Researcher: The target is a Sulfolobaceae protein containing a TrmB transcription regulator N-terminal domain: MEREFLERFTLSELILVLLSKQCMTLEELEEKTGTKKNVLLVYLTRLSKRGLITRKWRKIAGIKVREYCLKYRDELA

The starting design is an 81-residue minibinder: NPLLLAFQIAIVIPRIMRIFRQLVRERGLSPEAIRKVLGYIAKMDFSSVVGFSDSDLRDLVEFYVDEAEDEVEEEEKERNQ

Predicted starting complex, target first:
């Protein structure tokens, strides 16, 4: 896989790049990364502990869904 | 091998519960938050986590604890409006 060949920078950096474009749900991150949900949750928890991301609630079609965003997006954009 | 997987799941569940009990004590979780996390654990896809290290499992359980605490906080705000 190109990702494995090109990078040892990890899933964490891919997540951060994706979140620099927009806030995303776990399902969107799973689709974009090809990574299982429980693995993503481990990485998202670690990124949150480092202060790099935050979690928000959004309503999508009347359902409350968790979204992940870069913390201080304006500073990273 | 489905029998091996069932055995691996039986081993990972006690590890998850031990980590959860540690977090209950460390964070001082309310009964409401405890009930919510237990619900998340009961619905967890254990087959996807049988290979996780204790550090990975702790981060995963911390995610569920964080979600439960957020939900309790939101419910308290709604009750106080």
């Amino acid at each position: 896989m190109e990702r494995e060949f090109l990078e040892r920078f990890t899933l964490s950096e891919l997540i951060l790049v994706l979140l620099s474009k927009q806030c995303m749900t776990l399902e969107e991150l799973e689709e974009k990364t090809g990574t299982k949900k429980n693995v993503l949750l481990v990485y998202l928890t670690r990124l949150s502990k480092r202060g790099l991301i935050t979690r928000k609630w959004r309503k999508i079609a009347g359902i409350k869904v968790r979204e992940y965003c870069l913390k201080y997006r304006d500073e990273l954009a | 091998n489905p029998l091996l997987l069932a055995f691996q799941i039986a081993i990972v569940i006690p590890r998850i519960m031990r980590i959860f009990r540690q977090l209950v004590r460390e964070r001082g979780l309310s009964p409401e938050a405890i009930r919510k996390v237990l619900g998340y654990i009961a619905k967890m896809d254990f087959s996807s986590v049988v290979g996780f290290s204790d550090s990975d499992l702790r981060d995963l359980v911390e995610f569920y604890v964080d979600e439960a605490e957020d939900e309790v906080e939101e419910e308290e705000k709604e009750r106080n409006q």

How does it sit?

Modeller: All structures and binding effects here are computed estimates, untested by experiment. A binder loop carrying Ser48, Val49 and Phe52 gathers around target Asn38. From the binder's third helix, Leu60, Phe63 and Tyr64 cover target Leu41. That helix also offers Asp56, Asp59 and Glu62 to target Arg46 and Lys49, and Glu67 and Asp70 to target Arg55 and Arg66.

Researcher: Suppose Phe52Gln+Ser55Gln were introduced into the binder. What would happen?

Modeller: Binding would probably weaken sharply. Phe52 rests against target Asn38, Val39 and Val42, while Ser55, in the third helix, grazes target Arg46. The variant cannot be placed reliably. Polar glutamine may suit those valines poorly, but neither mutation is tested alone.

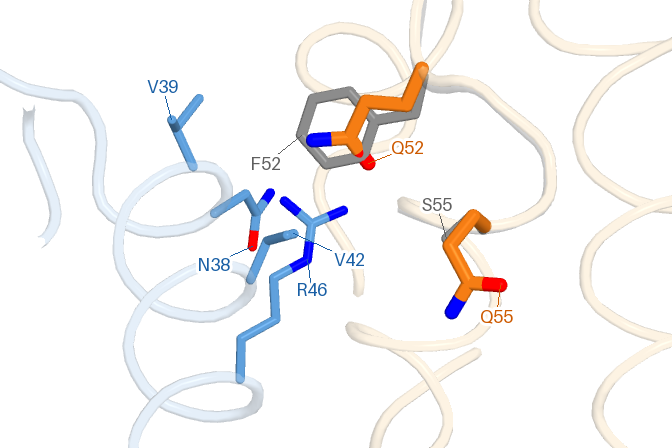
Phe52Gln+Ser55Gln, with old side chains gray, new ones orange, and target Asn38, Val39, Val42 and Arg46 blue. Each close-up shows one of several predicted models, with close polar atoms joined by dashes; some don't hold up in repeat predictions, and the text doesn't count them.

Researcher: Does Ser55Asp+Asp56Ala+Leu60Ile+Tyr64Glu bind more tightly than the starting design?

Modeller: No, it is predicted to bind far less tightly, with no dependable placement. These third-helix mutations remove Asp56's salt bridge to target Arg46, and alter Leu60 and Tyr64 over target Leu41. A charge beside that leucine could be costly, though the blame may be shared.

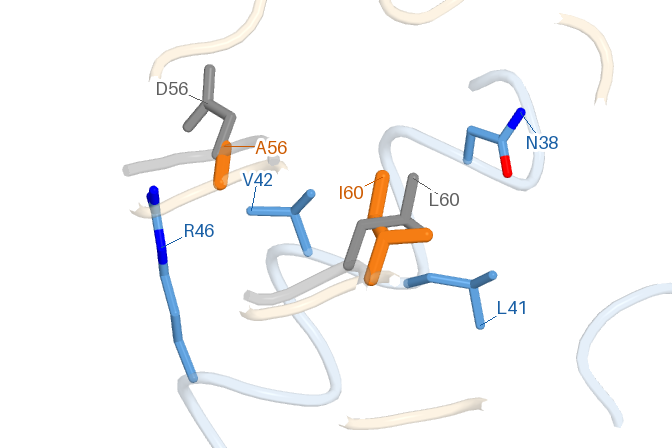
Leu60Ile and Asp56Ala with target Asn38, Leu41, Val42 and Arg46.

Researcher: Characterise the effect of Met44Ser+Glu62Leu on binding.

Modeller: Favourable: predicted binding improves, making this the best design so far. Loop residue Met44 has no lasting contact, whereas serine hydrogen-bonds to target Asn38, as does the backbone of binder Asp45. Leu62 trades a salt bridge to target Lys49 for packing against target Thr45, whose methyl group suits leucine. Either mutation could supply the gain.

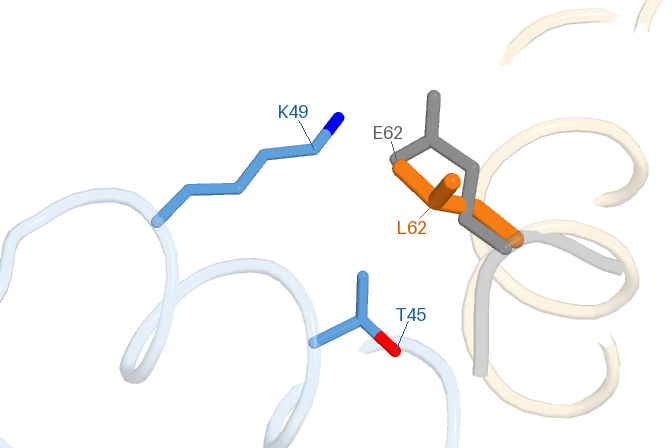
Glu62Leu with target Thr45 and Lys49.

Researcher: Would adding Phe52Leu+Asp59Leu+Leu60Gln+Tyr64Trp hurt how this binder sticks?

Modeller: Yes, it's predicted to hurt badly. Beforehand, Phe52 and Leu60 cover nonpolar target surface, Asp59 pairs with target Arg46 and Lys49, and Tyr64 now hydrogen-bonds to target Asn38. The variant's position is uncertain, so disrupted packing and charge pairing are only plausible causes.

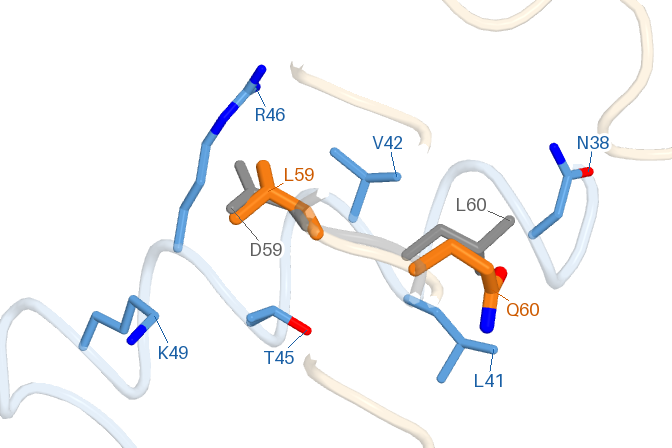
Asp59Leu and Leu60Gln with target Asn38, Leu41, Arg46 and Lys49.

Researcher: Is Lys43Arg tolerated without loss of affinity?

Modeller: Yes, with predicted affinity about unchanged. Both side chains are positive, and neither engages the target steadily from this second-helix position. The mutation is not kept.

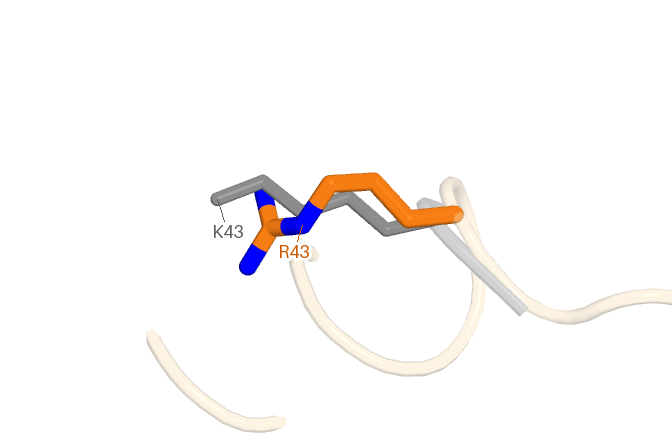
Lys43Arg, with no target residue near enough to draw.

Researcher: Suppose Asp59Leu were introduced alone. What would happen?

Modeller: Binding would probably weaken. Leucine keeps the packing against target Val42 and Thr45 and the backbone hydrogen bond to Thr45, but cannot form salt bridges with target Arg46 and Lys49. Binder Ser48 also loses its hydrogen bond to target Asn38. Extra packing nearby apparently cannot make up for these losses.

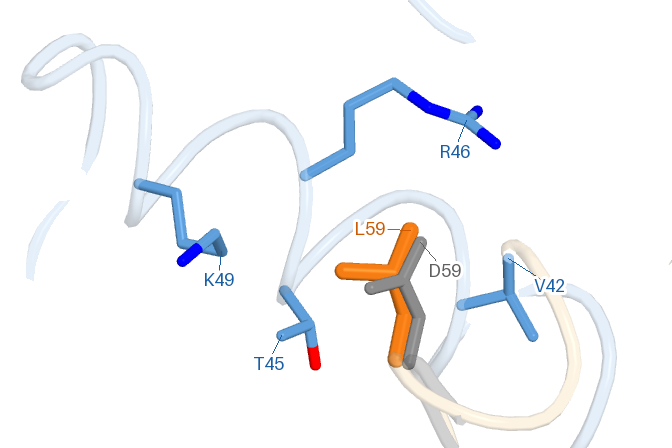
Asp59Leu with target Val42, Thr45, Arg46 and Lys49.

Researcher: Does Tyr40Phe+Ser55Glu+Phe63Tyr+Glu73Ala bind more tightly than the best design so far?

Modeller: Yes, more tightly by prediction, and all four are carried forward. Tyr63 preserves the ring's contact with target Leu41 and Tyr68 and adds a hydrogen bond to Tyr68. Binder positions 40 and 73, in the second and third helices, stay out of steady contact, and Glu55 only brushes target Arg46, as serine does. The new hydroxyl is an appealing explanation, but this trial doesn't isolate it.

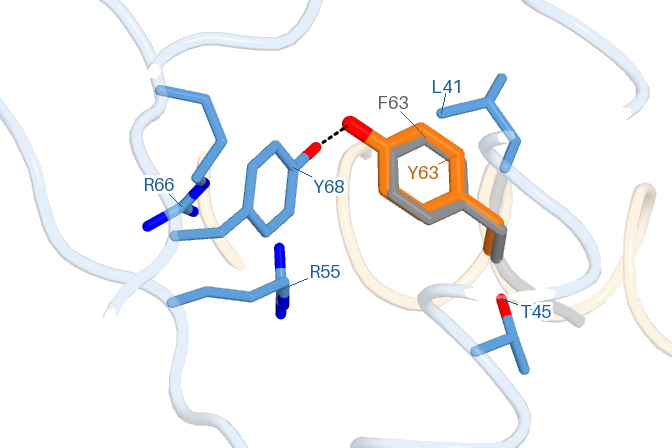
Phe63Tyr with target Leu41, Thr45 and Tyr68.

Researcher: Characterise the effect of Asp59Tyr+Tyr63Phe+Glu67Asp+Glu74Trp.

Modeller: Very unfavourable: modelled binding suffers greatly. Tyr59 gives up the salt bridges to target Arg46 and Lys49, and Phe63 the hydrogen bond to target Tyr68. The shorter Asp67 holds target Arg66 but loses Arg55. Farther along the third helix, Glu74 and Glu78 pair with target Lys64 beforehand, and neither pairing survives. The polar losses probably add up.

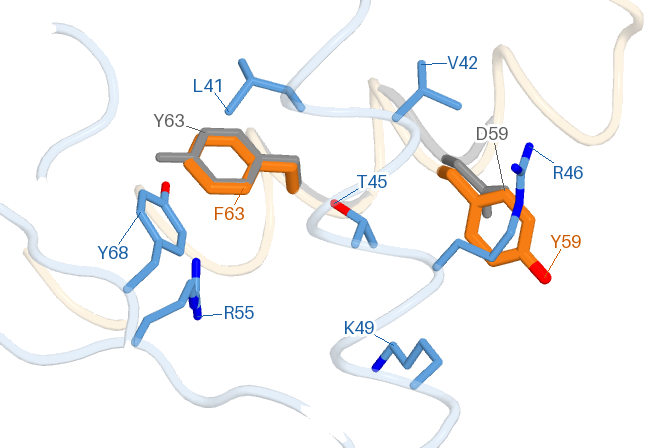
Asp59Tyr and Tyr63Phe with target Leu41, Arg46, Lys49 and Tyr68.

Researcher: Would Tyr63Phe+Glu78Lys hurt binding?

Modeller: Yes, it's predicted to hurt. Phe63 still lies against target Leu41 and Tyr68 but lacks the hydrogen bond, and reversing the charge at binder position 78 ends its salt bridge to target Lys64. Either loss could matter.

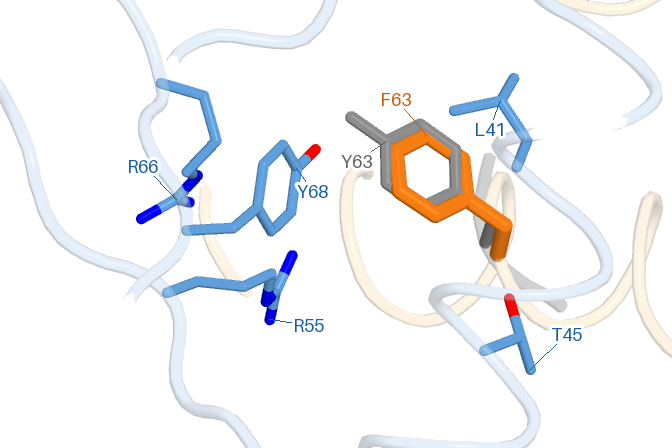
Tyr63Phe with target Leu41, Thr45 and Tyr68.

Researcher: Is Glu55Gln+Leu62Thr+Glu67Trp+Asp70Ile tolerated without loss of affinity?

Modeller: No, much predicted affinity is lost. Gln55 stays peripheral and Thr62 meets target Thr45. Trp67 and Ile70 spread over the target's strands around Trp57, but sacrifice the salt bridges to target Arg55 and Arg66. Those to target Lys64 also vanish. This basic surface seems to prefer complementary charge to added bulk.

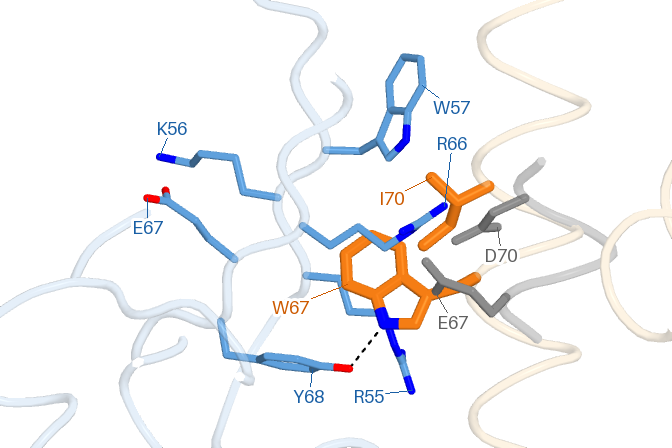
Glu67Trp and Asp70Ile with target Arg55, Trp57, Arg66 and Tyr68.

Researcher: Suppose Glu74Lys were introduced. What would happen?

Modeller: Binding would probably weaken greatly. Glu74 lies against target Lys64 and forms a salt bridge with it. Lysine puts a positive charge there instead, presumably turning attraction into repulsion.

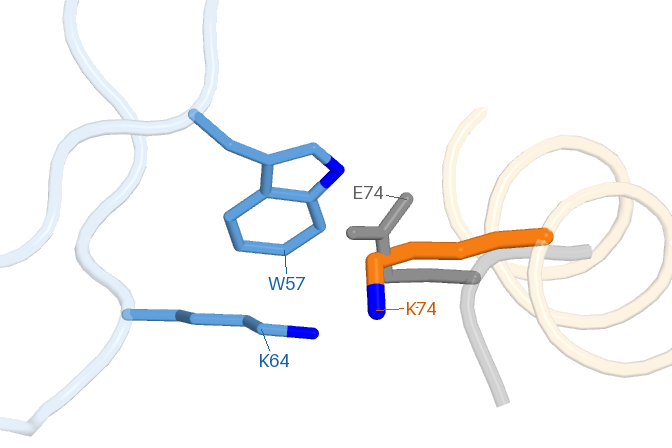
Glu74Lys with target Trp57 and Lys64.

Researcher: Does Glu67Leu bind more tightly than the best design so far?

Modeller: No, it is expected to bind far less tightly, and no trustworthy bound arrangement emerges. Glu67 bridges target Arg55 and Arg66, which leucine cannot do. As the only mutation, it suggests that this glutamate anchors the helix to the target's strands.

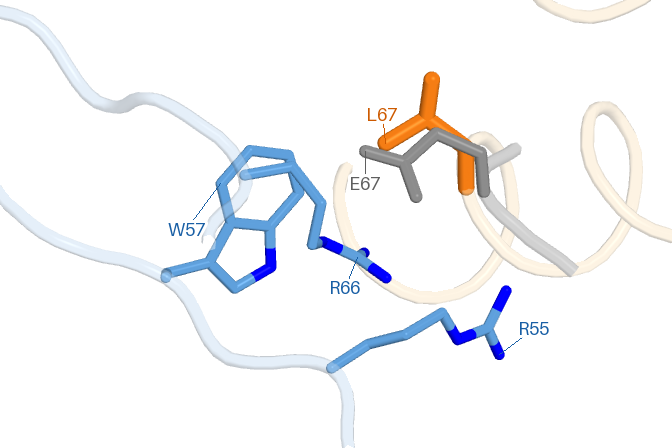
Glu67Leu with target Arg55, Trp57 and Arg66.

Researcher: Characterise the effect of Asp66Gly.

Modeller: Strongly unfavourable: computed binding drops steeply. Either residue only skims target Arg55, so local contacts don't explain it, although binder Glu78 loses its salt bridge to target Lys64. Flexible glycine may destabilise the third helix.

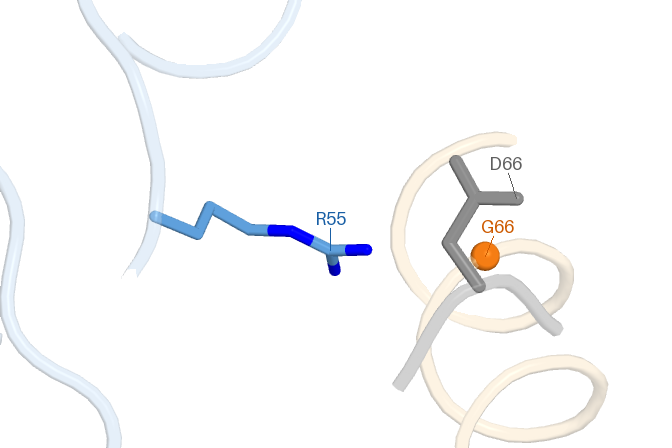
Asp66Gly with target Arg55.

Researcher: Would Phe20Ala hurt how the binder sticks?

Modeller: No, it's actually predicted to help, and it joins the best design so far. Position 20 is in the binder's first helix, and neither side chain has a persistent target contact. The contacts leave this gain unexplained.

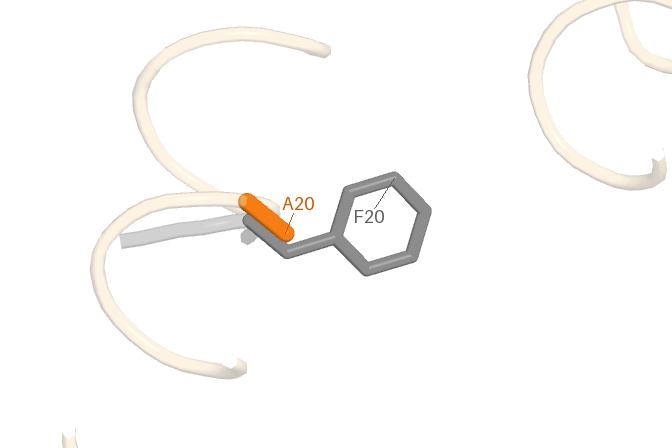
Phe20Ala, with no target residue near enough to draw.

Researcher: Is Asp59Ser+Tyr63Phe tolerated without loss of affinity?

Modeller: No, predicted affinity falls a long way. Ser59 hydrogen-bonds to target Arg46, but loses the salt bridges to Arg46 and Lys49 and the hold on target Thr45. Phe63 keeps target Leu41 but leaves Tyr68, and binder Ser44 releases target Asn38. A neutral hydrogen bond seems a poor substitute for charge, though both mutations may contribute.

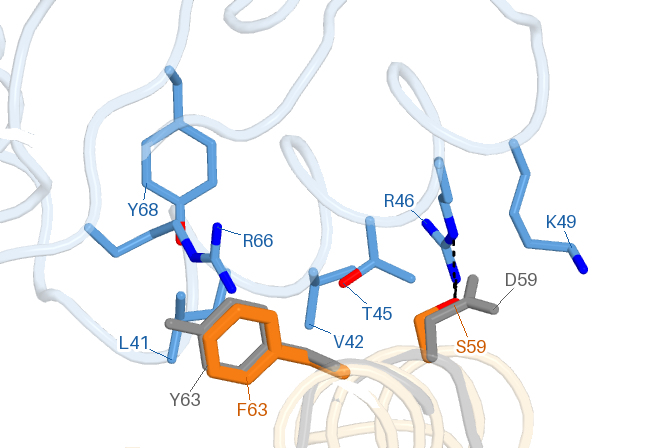
Asp59Ser+Tyr63Phe with target Leu41, Thr45, Arg46, Lys49 and Tyr68.

Researcher: Suppose Asp66Ile+Glu67Asp+Glu74Gln+Glu78Asp were introduced. What would happen?

Modeller: Binding would probably weaken severely. Ile66 remains marginal, and Asp67 keeps the salt bridges to target Arg55 and Arg66 but loses packing against Arg66. Neutral Gln74 and shorter Asp78 no longer pair with target Lys64, and binder positions 71 and 74 come away from target Trp57. Reach may matter alongside charge, but the effects cannot be separated.

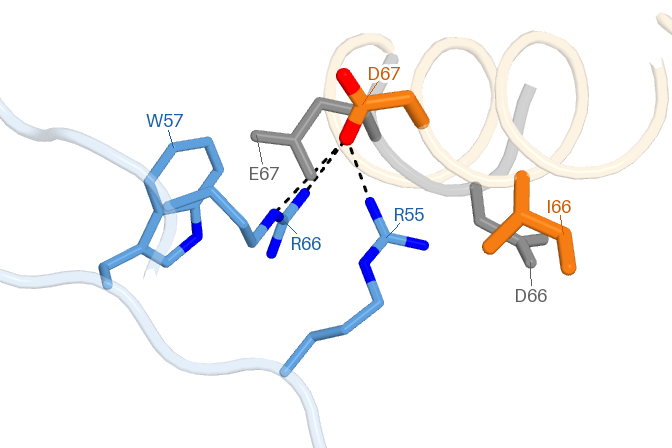
Glu67Asp and Asp66Ile with target Arg55, Trp57 and Arg66.

Researcher: Which design is best overall?

Modeller: The one carrying Phe20Ala+Tyr40Phe+Met44Ser+Ser55Glu+Glu62Leu+Phe63Tyr+Glu73Ala. It is predicted to bind far better than the start, with a confidently modelled interface. Its sequence is: NPLLLAFQIAIVIPRIMRIARQLVRERGLSPEAIRKVLGFIAKSDFSSVVGFSDEDLRDLVLYYVDEAEDEVAEEEKERNQ

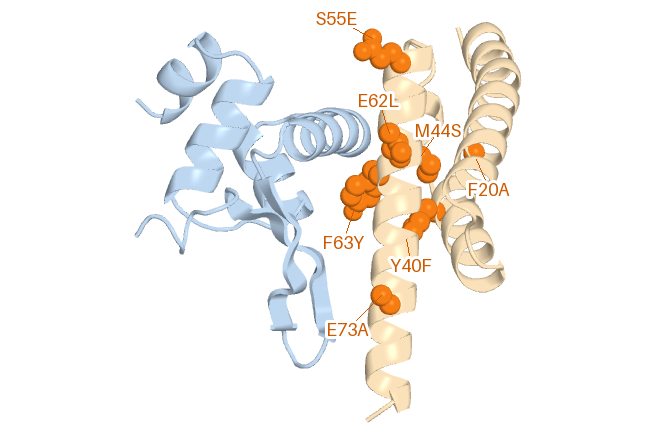
The final complex, with the target pale blue, the binder pale orange and side chains that differ from the start as orange spheres.

Researcher: What does this target want from a binder?

Modeller: The predictions favour an acidic helix face matched to the target's basic residues. Single mutations best support binder Asp59 for target Arg46 and Lys49, Glu67 for Arg55 and Arg66, and Glu74 for Lys64. Binder Asp56, Asp70 and Glu78 extend that pairing, though they are only changed in combinations.

They also favour nonpolar side chains against the target's helix: binder Phe52 at Val39 and Val42, Leu60 at Leu41, and Leu62 at Thr45. Hydroxyl groups accompany gains without being isolated, with binder Ser44 bonding to target Asn38 and Tyr63 to target Tyr68. Away from the interface, alanine is favoured over phenylalanine at binder position 20.

They argue against swapping the central acids at binder positions 59 and 67 for hydrophobic residues, placing positive charge beside target Lys64, or putting glycine at position 66 of the binding helix.